# A minibinder along the strand of an archaeal thioesterase

A tyrosine sits at the end of one strand of an acyl-CoA thioesterase from Candidatus Parvarchaeota, offering a binder an aromatic ring, a hydroxyl group and a stretch of backbone. An 83-residue minibinder was modelled against this site and varied by mutation. All structures and outcomes here were computed, so every change in binding is a prediction rather than a measurement.

The target, possibly one domain of the full protein: MDNFIKKETVRMYDVDAQGVVHYASYYRFFTNTLEEYAKANFEGLLSEMSNDTWFVTVESKATYHKPVRLGDTLEIHMNAKIVSKSAVRFDFRVFKGETLTAEGYITQVCIDPKVWKPKPIPESLVKKIGN

The starting binder: MREVTITLASGDVLRPTVDDDLPEPEDPDDLMPQVHHVLFFLENGRRYDVTIVTFREAPDAPPVADIRAFDQDGNELEFIRLS

The two are predicted to dock like this:
């Protein structure tokens, strides 16, 4: 699946005193999109992840191009890519209409919580992300 | 992009990457930053969160980076050395 799309509406708690989306709020947009993607694709796997398998964010980056304001409707486009045996990267692009307002990524590593070491991504997840 | 070396009071050394290629803004009133978060976990078991905010102070100014590091409990750490 090349793209997952989530719509977001900018809310009062997303903006600073000037009515512009604070950059920390984009991390909320990214993680909300990731959670919806996971819910749609990995429902049974989420139960398994709480027992023996954690996905830990080890890196994230956001580049902001244009301000977004209270009440704006955004489309967050996400795609997922396996980048190693234990790591997956989620790329995000944030649109207001046709305008790219922000972009970024989140990299997560599959961790064995008992020993705090990387472990292979579950095969079912690898197949759903592909490649 | 360039690698920065951070030495912490614990003796641990972190080497995050700073992106010096922040695009020039189309609108001088919209000096939007870049925010980069990296988790470092070391073989000694210690973990650190590093936050790098890259921004311009003026439309034509070169990018500058504000680098901060935090321990596992969320306490901000001071750098003994930054290079």
């Amino acid at each position: 699946m090349d793209n997952f799309i989530k719509k977001e509406t900018v809310r009062m708690y997303d903006v600073d005193a000037q009515g512009v989306v604070h950059y920390a709020s984009y991390y909320r947009f990214f993680t909300n999109t990731l959670e919806e993607y996971a819910k749609a694709n990995f429902e049974g796997l989420l139960s398994e992840m709480s027992n023996d398998t954690w996905f830990v964010t080890v890196e994230s980056k956001a580049t902001y191009h244009k301000p977004v304001r209270l009440g704006d409707t955004l489309e967050i486009h996400m795609n997922a890519k396996i980048v190693s045996k234990s790591a997956v990267r989620f790329d995000f692009r944030v649109f207001k209409g046709e305008t790219l307002t922000a972009e970024g990524y989140i990299t997560q590593v599959c961790i064995d919580p008992k020993v705090w070491k990387p472990k292979p991504i579950p095969e079912s997840l690898v197949k759903k992300i592909g490649n | 992009m360039r690698e920065v070396t951070i030495t912490l009071a614990s003796g641990d050394v972190l080497r995050p990457t700073v992106d010096d290629d922040l695009p020039e803004p189309e609108d001088p009133d919209d000096l939007m930053p870049q925010v980069h978060h990296v988790l470092f976990f070391l073989e000694n078991g210690r973990r650190y969160d590093v936050t790098i905010v890259t921004f311009r102070e003026a439309p034509d100014a070169p990018p500058v980076a504000d680098i901060r590091a935090f321990d596992q409990d969320g306490n901000e750490l001071e750098f003994i050395r930054l290079s």

The binder's third strand lay alongside the target's. Binder residues Pro33, Val35, His37 and Leu39 made backbone hydrogen bonds with target residues Tyr64, Ala62, Ser60 and Val58, respectively. One end of this pairing met the target's loop from His65 to Pro67, and the other lay near its Trp116.

Each trial was built on, and compared with, the best design so far, called the current lead. Mutations always belong to the binder, and the partners they touch to the target.

## Along the paired strands

Trial 1 combined Asp19Pro and His36Val. Asp19, in a loop, had only grazed Lys61, whereas His36 had hydrogen-bonded to Glu59 and rested against both Glu59 and Lys61. Predicted binding was weaker. Pro19 found no lasting partner, and Val36 kept only Lys61. Valine has no polar side-chain group to offer a carboxylate, which may explain part of the loss.

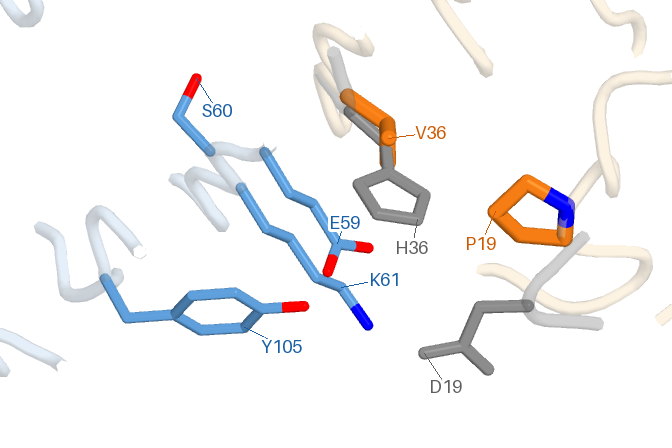
His36Val and Asp19Pro near target Glu59 and Lys61, with old side chains in gray, new ones in orange and target residues in blue. In every panel, a dashed line is a polar contact in that particular model; the text counts only contacts that most of the models share.

Trial 2 made Gln34His and Leu39Phe. Gln34 had lain against Lys61 and hydrogen-bonded to Thr63, while Leu39 had packed on Val58. The pair weakened predicted binding. Phe39 spread across Thr57, Val58 and Glu59, but His34 merely touched Thr63, and binder Pro33 left Tyr23. The wider aromatic contact apparently did not offset the losses.

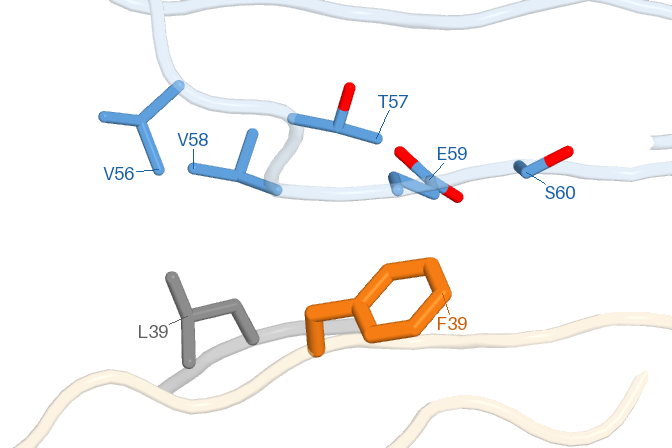
Leu39Phe beside target Thr57, Val58 and Glu59.

In trial 3, Gln34Asn and His36Tyr altered the two side chains flanking Lys61, which had also bonded to Thr63 and Glu59. Binding was predicted to be weaker. The variant could not be placed reliably on the target, so no contacts explain the result.

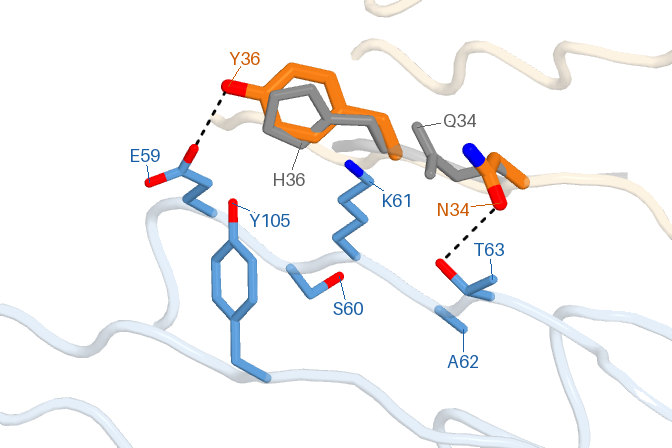
His36Tyr and Gln34Asn near target Glu59, Lys61 and Thr63.

Trial 4 introduced Met32Ile, His36Leu and Arg47Leu. Met32 had covered Tyr64, Lys66 and Pro67, His36 had engaged Glu59 and Lys61, and Arg47, on the fourth strand, had leaned on Trp116. Predicted binding fell. The binder's position was again uncertain, leaving the cause open.

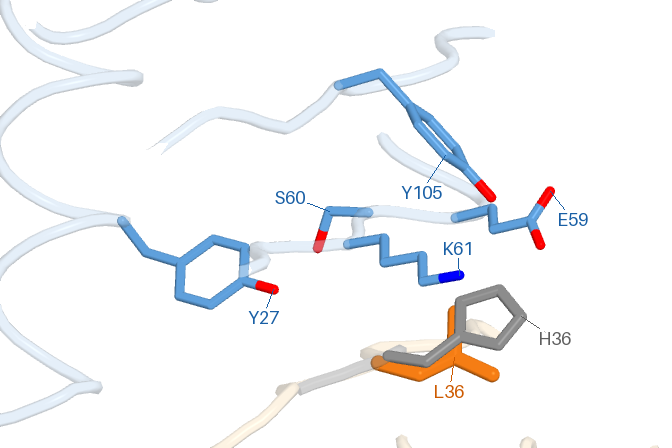
His36Leu near target Glu59, Ser60 and Lys61.

## The two ends of the interface

Trial 5 brought together Asp30Leu, Met32Arg and Arg47Gly. The loop residue Asp30 had touched Pro67, Met32 had spanned Tyr64 and the target loop, and Arg47 had met Trp116. The result was weaker predicted binding. Leu30 kept Pro67, but Arg32 retained only Tyr64, Gly47 had no side chain to reach Trp116, and binder Pro33 lost its backbone bond to Tyr64. Both ends of the interface seem to have loosened.

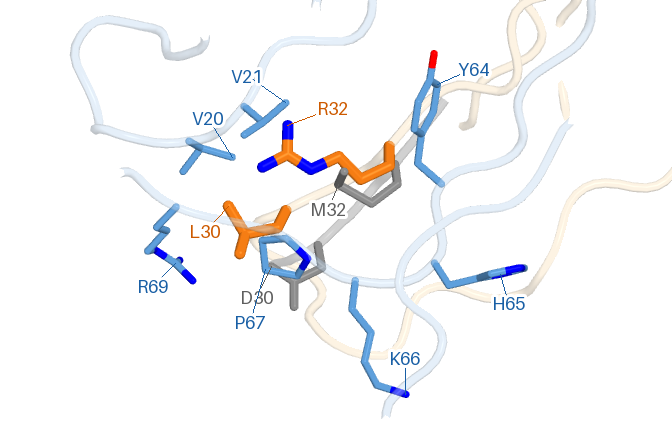
Met32Arg and Asp30Leu near target Tyr64, Lys66 and Pro67.

Trial 6 tested Asp19Leu, Leu39Met and Phe41Gln. Leu39 had paired with Val58, while Asp19 had only brushed Lys61, and Phe41 had just reached Val58 and Ile111. Predicted binding was much weaker. No dependable model of the complex emerged, so contacts cannot account for the size of the drop.

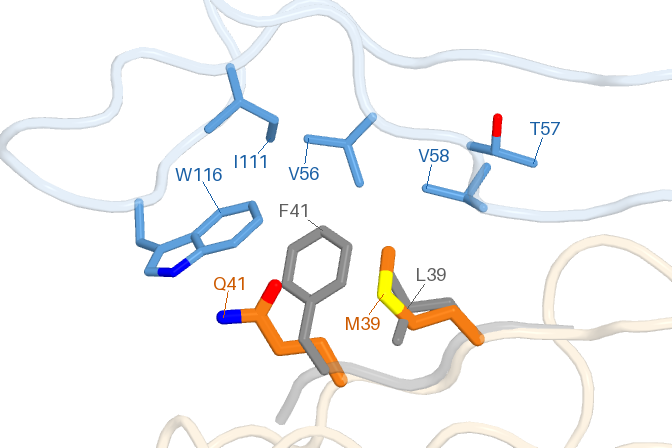
Leu39Met and Phe41Gln near target Val58, Ile111 and Trp116, with the variant laid onto the earlier design's pose.

Trial 7 paired Asp30Phe, at the Pro67 contact, with Gln34Asn, at the contact with Lys61 and Thr63. Predicted binding was essentially unchanged, and the starting design remained the current lead. Phe30 covered His65, Lys66 and Pro67, and binder Val35 and His37 reached target Tyr27. However, the shorter Asn34 touched Thr63 without a hydrogen bond, and binder Pro33 came away from Tyr64. Gains and losses may have cancelled.

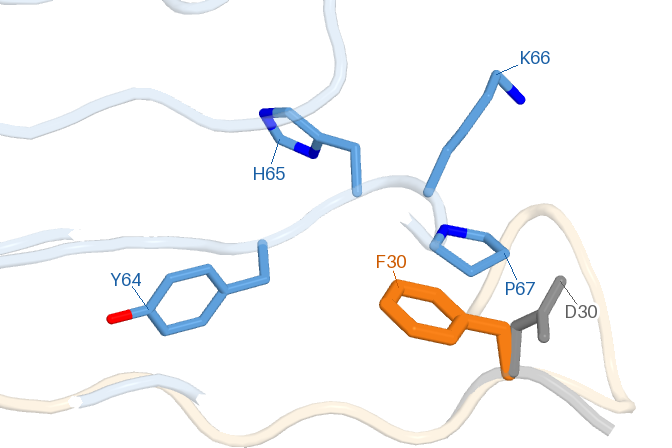
Asp30Phe beside target His65, Lys66 and Pro67.

## Around the target's Tyr64

Trial 8 made Val35Asp and Val53His. Val35 had packed against Tyr23 and Tyr64 while pairing with the backbone of Ala62; Val53, on the fourth strand, had barely reached Tyr23. Predicted binding was stronger, and this variant became the current lead, carrying both mutations forward.

Asp35 kept the Ala62 pairing and the packing on Tyr64, and added a hydrogen bond to that tyrosine. Binder Met32 also gained His65, while His53 had no steady partner. A carboxylate is a good acceptor for a tyrosine hydroxyl, making Asp35 the likelier contributor, although neither mutation was tested alone.

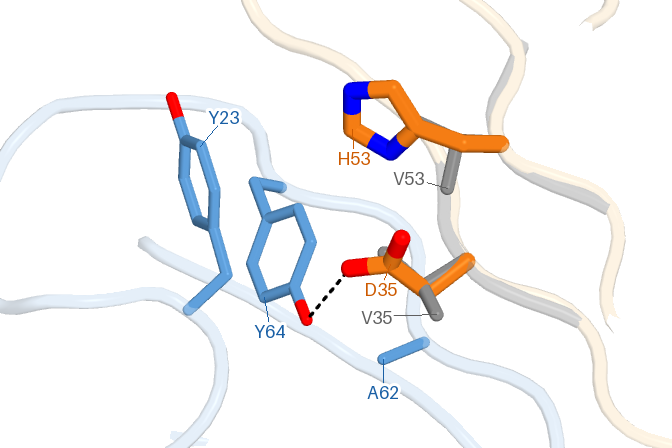
Val35Asp and Val53His near target Tyr23, Ala62 and Tyr64.

Trial 9 combined Gln34Asn, Asp35Asn and Phe41Arg. In the current lead, Gln34 had engaged Lys61 and Thr63, Asp35 had bonded to Ala62 and Tyr64, and Phe41 had rested on Trp116. The variant was predicted to bind more weakly. Asn34 kept only a touch on Thr63, and Asn35 retained its hydrogen bonds but stopped packing on Tyr64. Arg41 stayed on Trp116 and bonded to its backbone. A neutral amide may be a poorer partner for Tyr64 than a carboxylate, but any of the three mutations could have contributed.

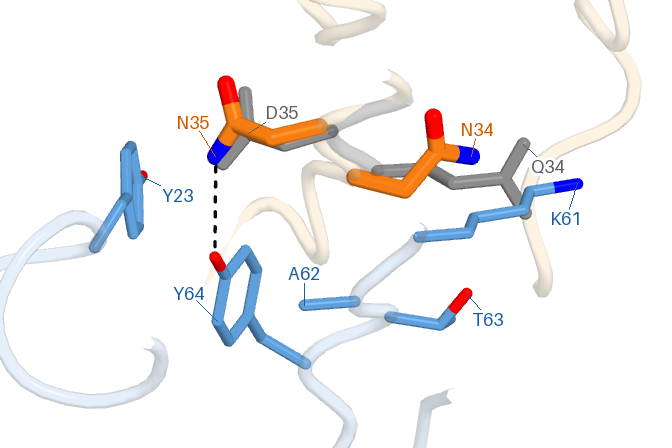
Asp35Asn and Gln34Asn near target Lys61, Thr63 and Tyr64.

In trial 10, the mutations were Met32Lys, Pro33Lys and His37Gln. Met32 had covered Tyr64 through Pro67, Pro33 had packed on both Tyr23 and Tyr64, and His37 had paired with Ser60. Predicted binding dropped sharply. The binder shifted: Lys32 hardly touched Tyr64, Lys33 bonded to His65, Gln37 bonded to Glu59, and binder Gln34 took over the backbone pairing with Tyr64. The strands had apparently slipped out of register, and placing two positive charges near target Lys66 may have added to the cost.

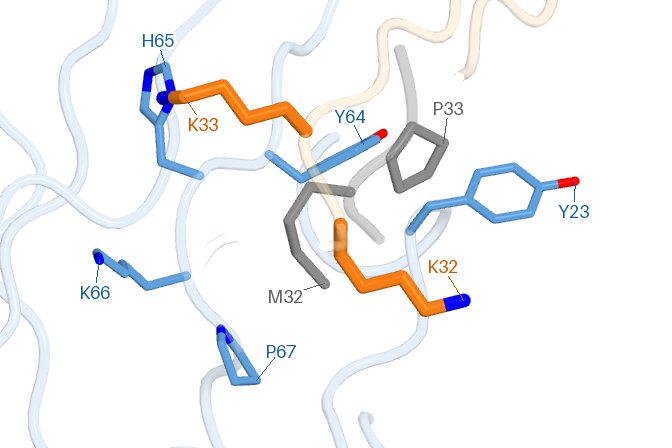
Met32Lys and Pro33Lys near target Tyr23, Tyr64, His65 and Lys66.

Trial 11 introduced Asp35Glu, Leu39Val and Phe41Asn, where the old side chains had met Tyr64, Val58 and Trp116, respectively. Weaker binding was predicted. Glu35 packed on Tyr23 and Tyr64 but made no hydrogen bond to the latter, suggesting that the right charge also needs the right reach. Val39 preserved the Val58 contacts, while the small, polar Asn41 scarcely reached Trp116.

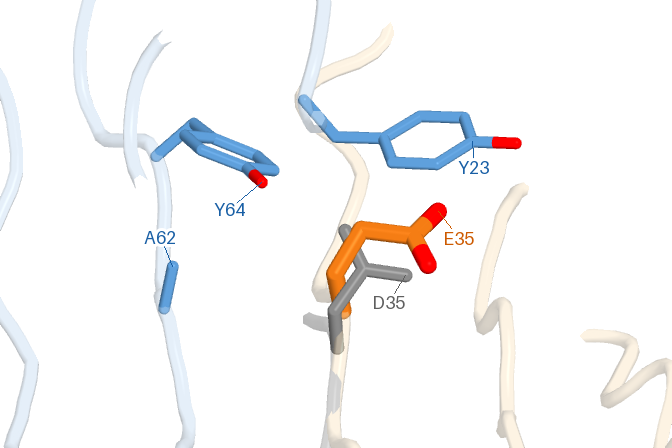
Asp35Glu beside target Tyr23, Ala62 and Tyr64.

Trial 12 joined Met32Gln to Leu39Phe. Met32 had lain across Tyr64 and the target loop, and Leu39 had paired with and packed on Val58. Predicted binding stayed about level, and the current lead was kept. The binder nevertheless moved, leaving Gln32 with glancing contacts and Phe39 on Glu59. Binder Gln34 replaced Pro33 as the backbone partner of Tyr64. The contacts do not show why this shift cost so little.

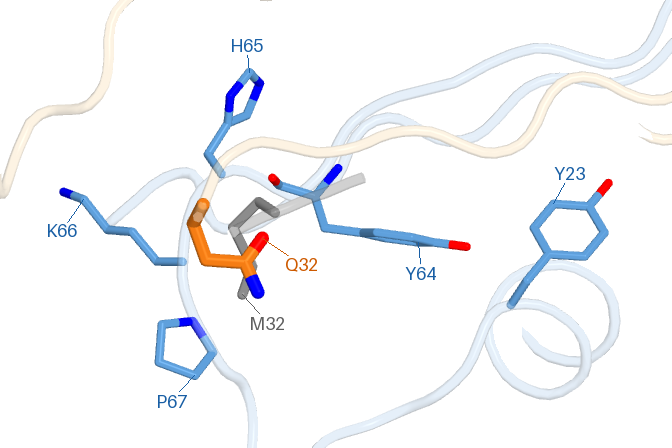
Met32Gln near target Tyr64, His65 and Pro67.

Trial 13 made Met32His, Pro33Met and His36Leu. The old residues had held the target loop, the Tyr23 and Tyr64 rings, and Glu59 with Lys61, respectively. Predicted binding weakened. In a shifted pose, His32 met Lys66 and Pro67, and Met33 met His65. Leu36 lay among Tyr23, Tyr27 and Tyr64 and paired with Ala62, the former partner of binder Asp35. The strand seems to have slid by one residue, giving leucine an aromatic setting at the expense of the original polar contacts.

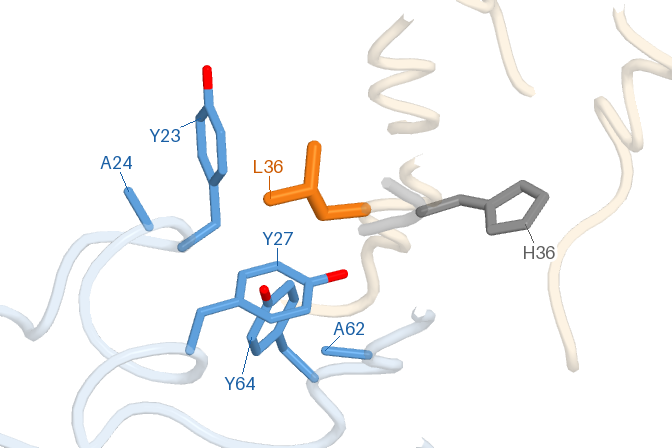
His36Leu among target Tyr23, Tyr27 and Tyr64, with the old binder laid onto the new pose.

Trial 14 tested Asp30Gly and Asp35Gln, replacing side chains that had touched Pro67 and hydrogen-bonded to Tyr64. These mutations lowered predicted binding. Gly30 had no steady contact. Gln35 kept the Ala62 pairing but left Tyr64 for Tyr23 and a backbone-mediated bond to Tyr27. Like glutamate, glutamine may be too long to bond to Tyr64 from this position.

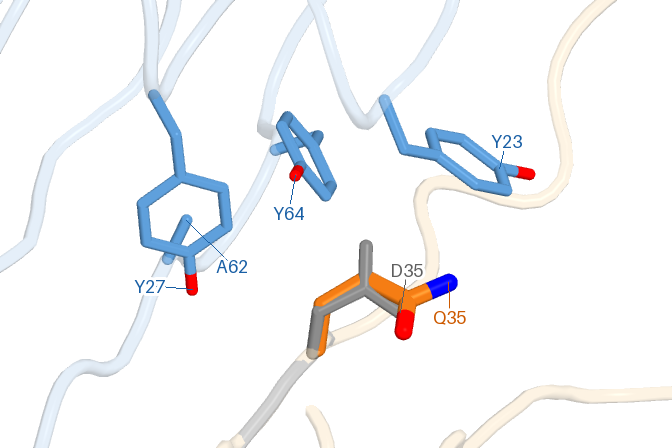
Asp35Gln near target Tyr23, Tyr27 and Tyr64.

Trial 15 combined Pro33Tyr and His36Asn. Pro33 had fitted against Tyr23 and Tyr64, and His36 against Glu59 and Lys61. Binding was predicted to be far weaker. The binder shifted, Tyr33 only skimmed Tyr64, and Asn36 moved over to bond with Ala62 and Tyr64. As with lysine and methionine, a large side chain at position 33 accompanied a displaced strand, suggesting limited room there.

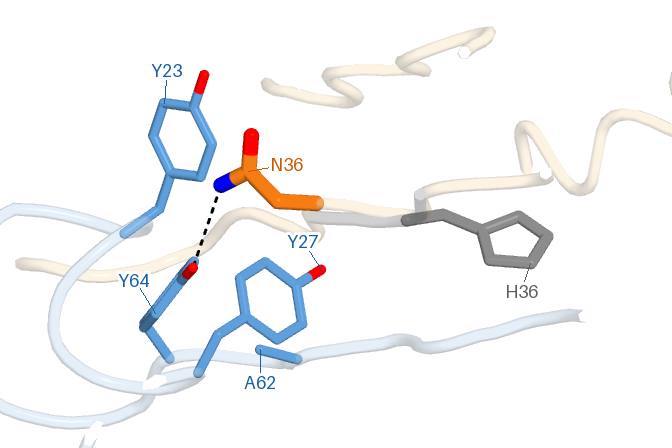
His36Asn near target Tyr23, Ala62 and Tyr64, with the old binder laid onto the new pose.

Trial 16 paired Asp35Gln, at the hydrogen bond to Tyr64, with Leu39Met, at the Val58 contact. Predicted binding was weaker. Met39 reproduced leucine's contacts, but Gln35 again left Tyr64 for Tyr23, and binder His36 stopped packing on Glu59. With little visible change at position 39, the loss of the Tyr64 interaction was the more plausible cause.

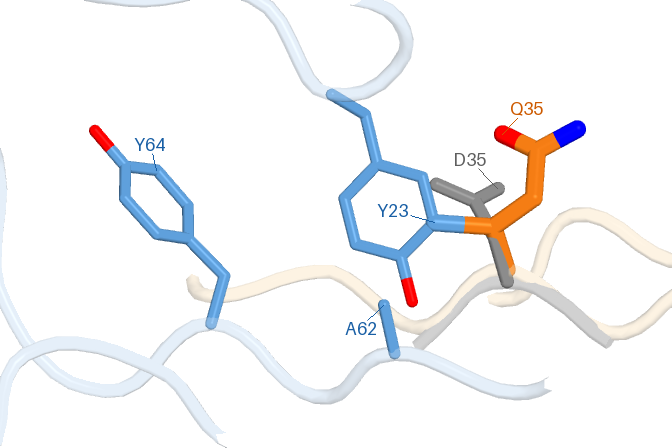
Asp35Gln beside target Tyr23, Ala62 and Tyr64.

## The target loop and Trp116

Trial 17 introduced Met32Gln, Pro33Thr and Phe41Ile. Met32 had covered Tyr64 through Pro67, Pro33 had packed on Tyr23 and Tyr64 and paired with the latter, and Phe41 had rested on Trp116. The combination strengthened predicted binding, and all three mutations passed into the new current lead.

Gln32 and Thr33 both made backbone bonds with Tyr64; Gln32 also hydrogen-bonded to His65, and Thr33 to Tyr23. Ile41 kept Trp116. In the binder loop, Leu31 settled on Tyr64, and Asp27 and Asp30 replaced Glu26 as salt-bridge partners of Lys66. Threonine is compact, suits strands and has the backbone NH that proline lacks, so it may have helped extend the pairing. Gln32 had brought no gain alongside Phe39, and no single mutation could be credited here.

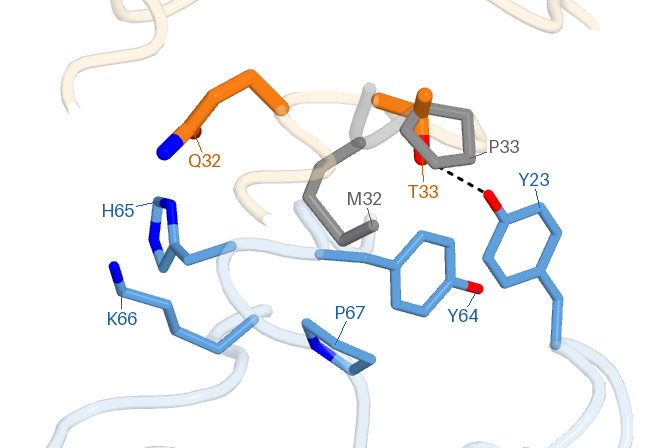
Met32Gln and Pro33Thr near target Tyr23, Tyr64 and His65.

Trial 18 made Asp30Glu, Leu31Asn and Ile41Asn. Asp30 had formed a salt bridge with Lys66, Leu31 had covered Tyr64 through Pro67 and paired with the backbone of His65, and Ile41 had packed on Trp116. Predicted binding became much weaker. Glu30 preserved the salt bridge, but Asn31 lost steady contact, Asn41 barely met Trp116, and binder Gln32 lost its backbone bond to Tyr64. Removing hydrophobic cover from both ends of the strand was the likely cause.

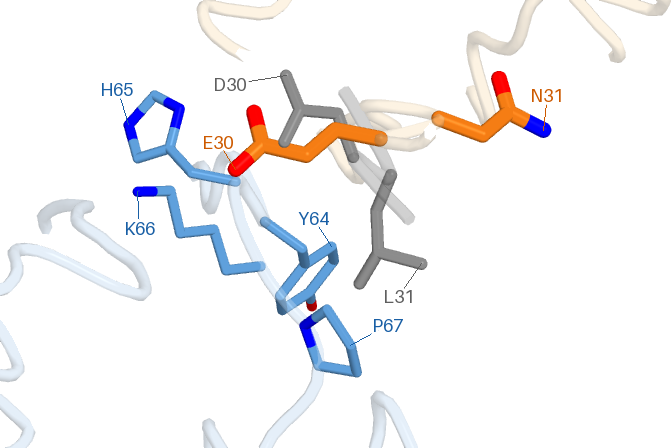
Leu31Asn and Asp30Glu near target Tyr64, His65, Lys66 and Pro67.

## What the target asks of a binder

The best design overall came from trial 17 and carried Met32Gln, Pro33Thr, Val35Asp, Phe41Ile and Val53His. Its interface was modelled with confidence, and its predicted binding was far stronger than that of the starting design.

Its sequence: MREVTITLASGDVLRPTVDDDLPEPEDPDDLQTQDHHVLFILENGRRYDVTIHTFREAPDAPPVADIRAFDQDGNELEFIRLS

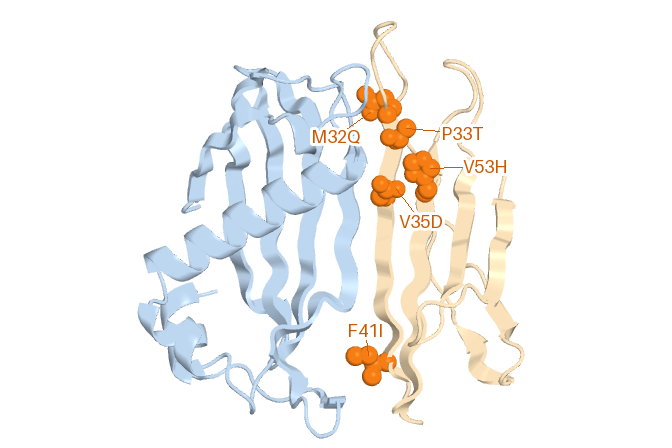
The whole final complex, with the target in pale blue, the binder in pale orange and side chains that differ from the start as orange spheres.

Because mutations were tested in groups, the preferences at single positions remain inferences. The predictions favored a binder strand paired in register with target Val58, Ser60, Ala62 and Tyr64, and continuing to His65. Near the target's tyrosines they favored compact polar side chains: aspartate at binder position 35 for Tyr64, and threonine at 33 for Tyr23, with glutamine at 32 reaching His65. Binder Gln34 and His36 suited the polar face formed by target Glu59, Lys61 and Thr63.

At the ends, the models favored hydrophobic side chains, with binder Leu31 over Tyr64 and the target loop, Leu39 on Val58, and Ile41 on Trp116 alongside binder Arg47. Acidic binder residues completed the rim, Asp27 and Asp30 meeting Lys66 and Asp19 meeting Lys61.

The predictions argued against large side chains at binder position 33, longer or neutral substitutes for Asp35, positive charge at 32, replacement of His36, and polar residues at 31 or 41.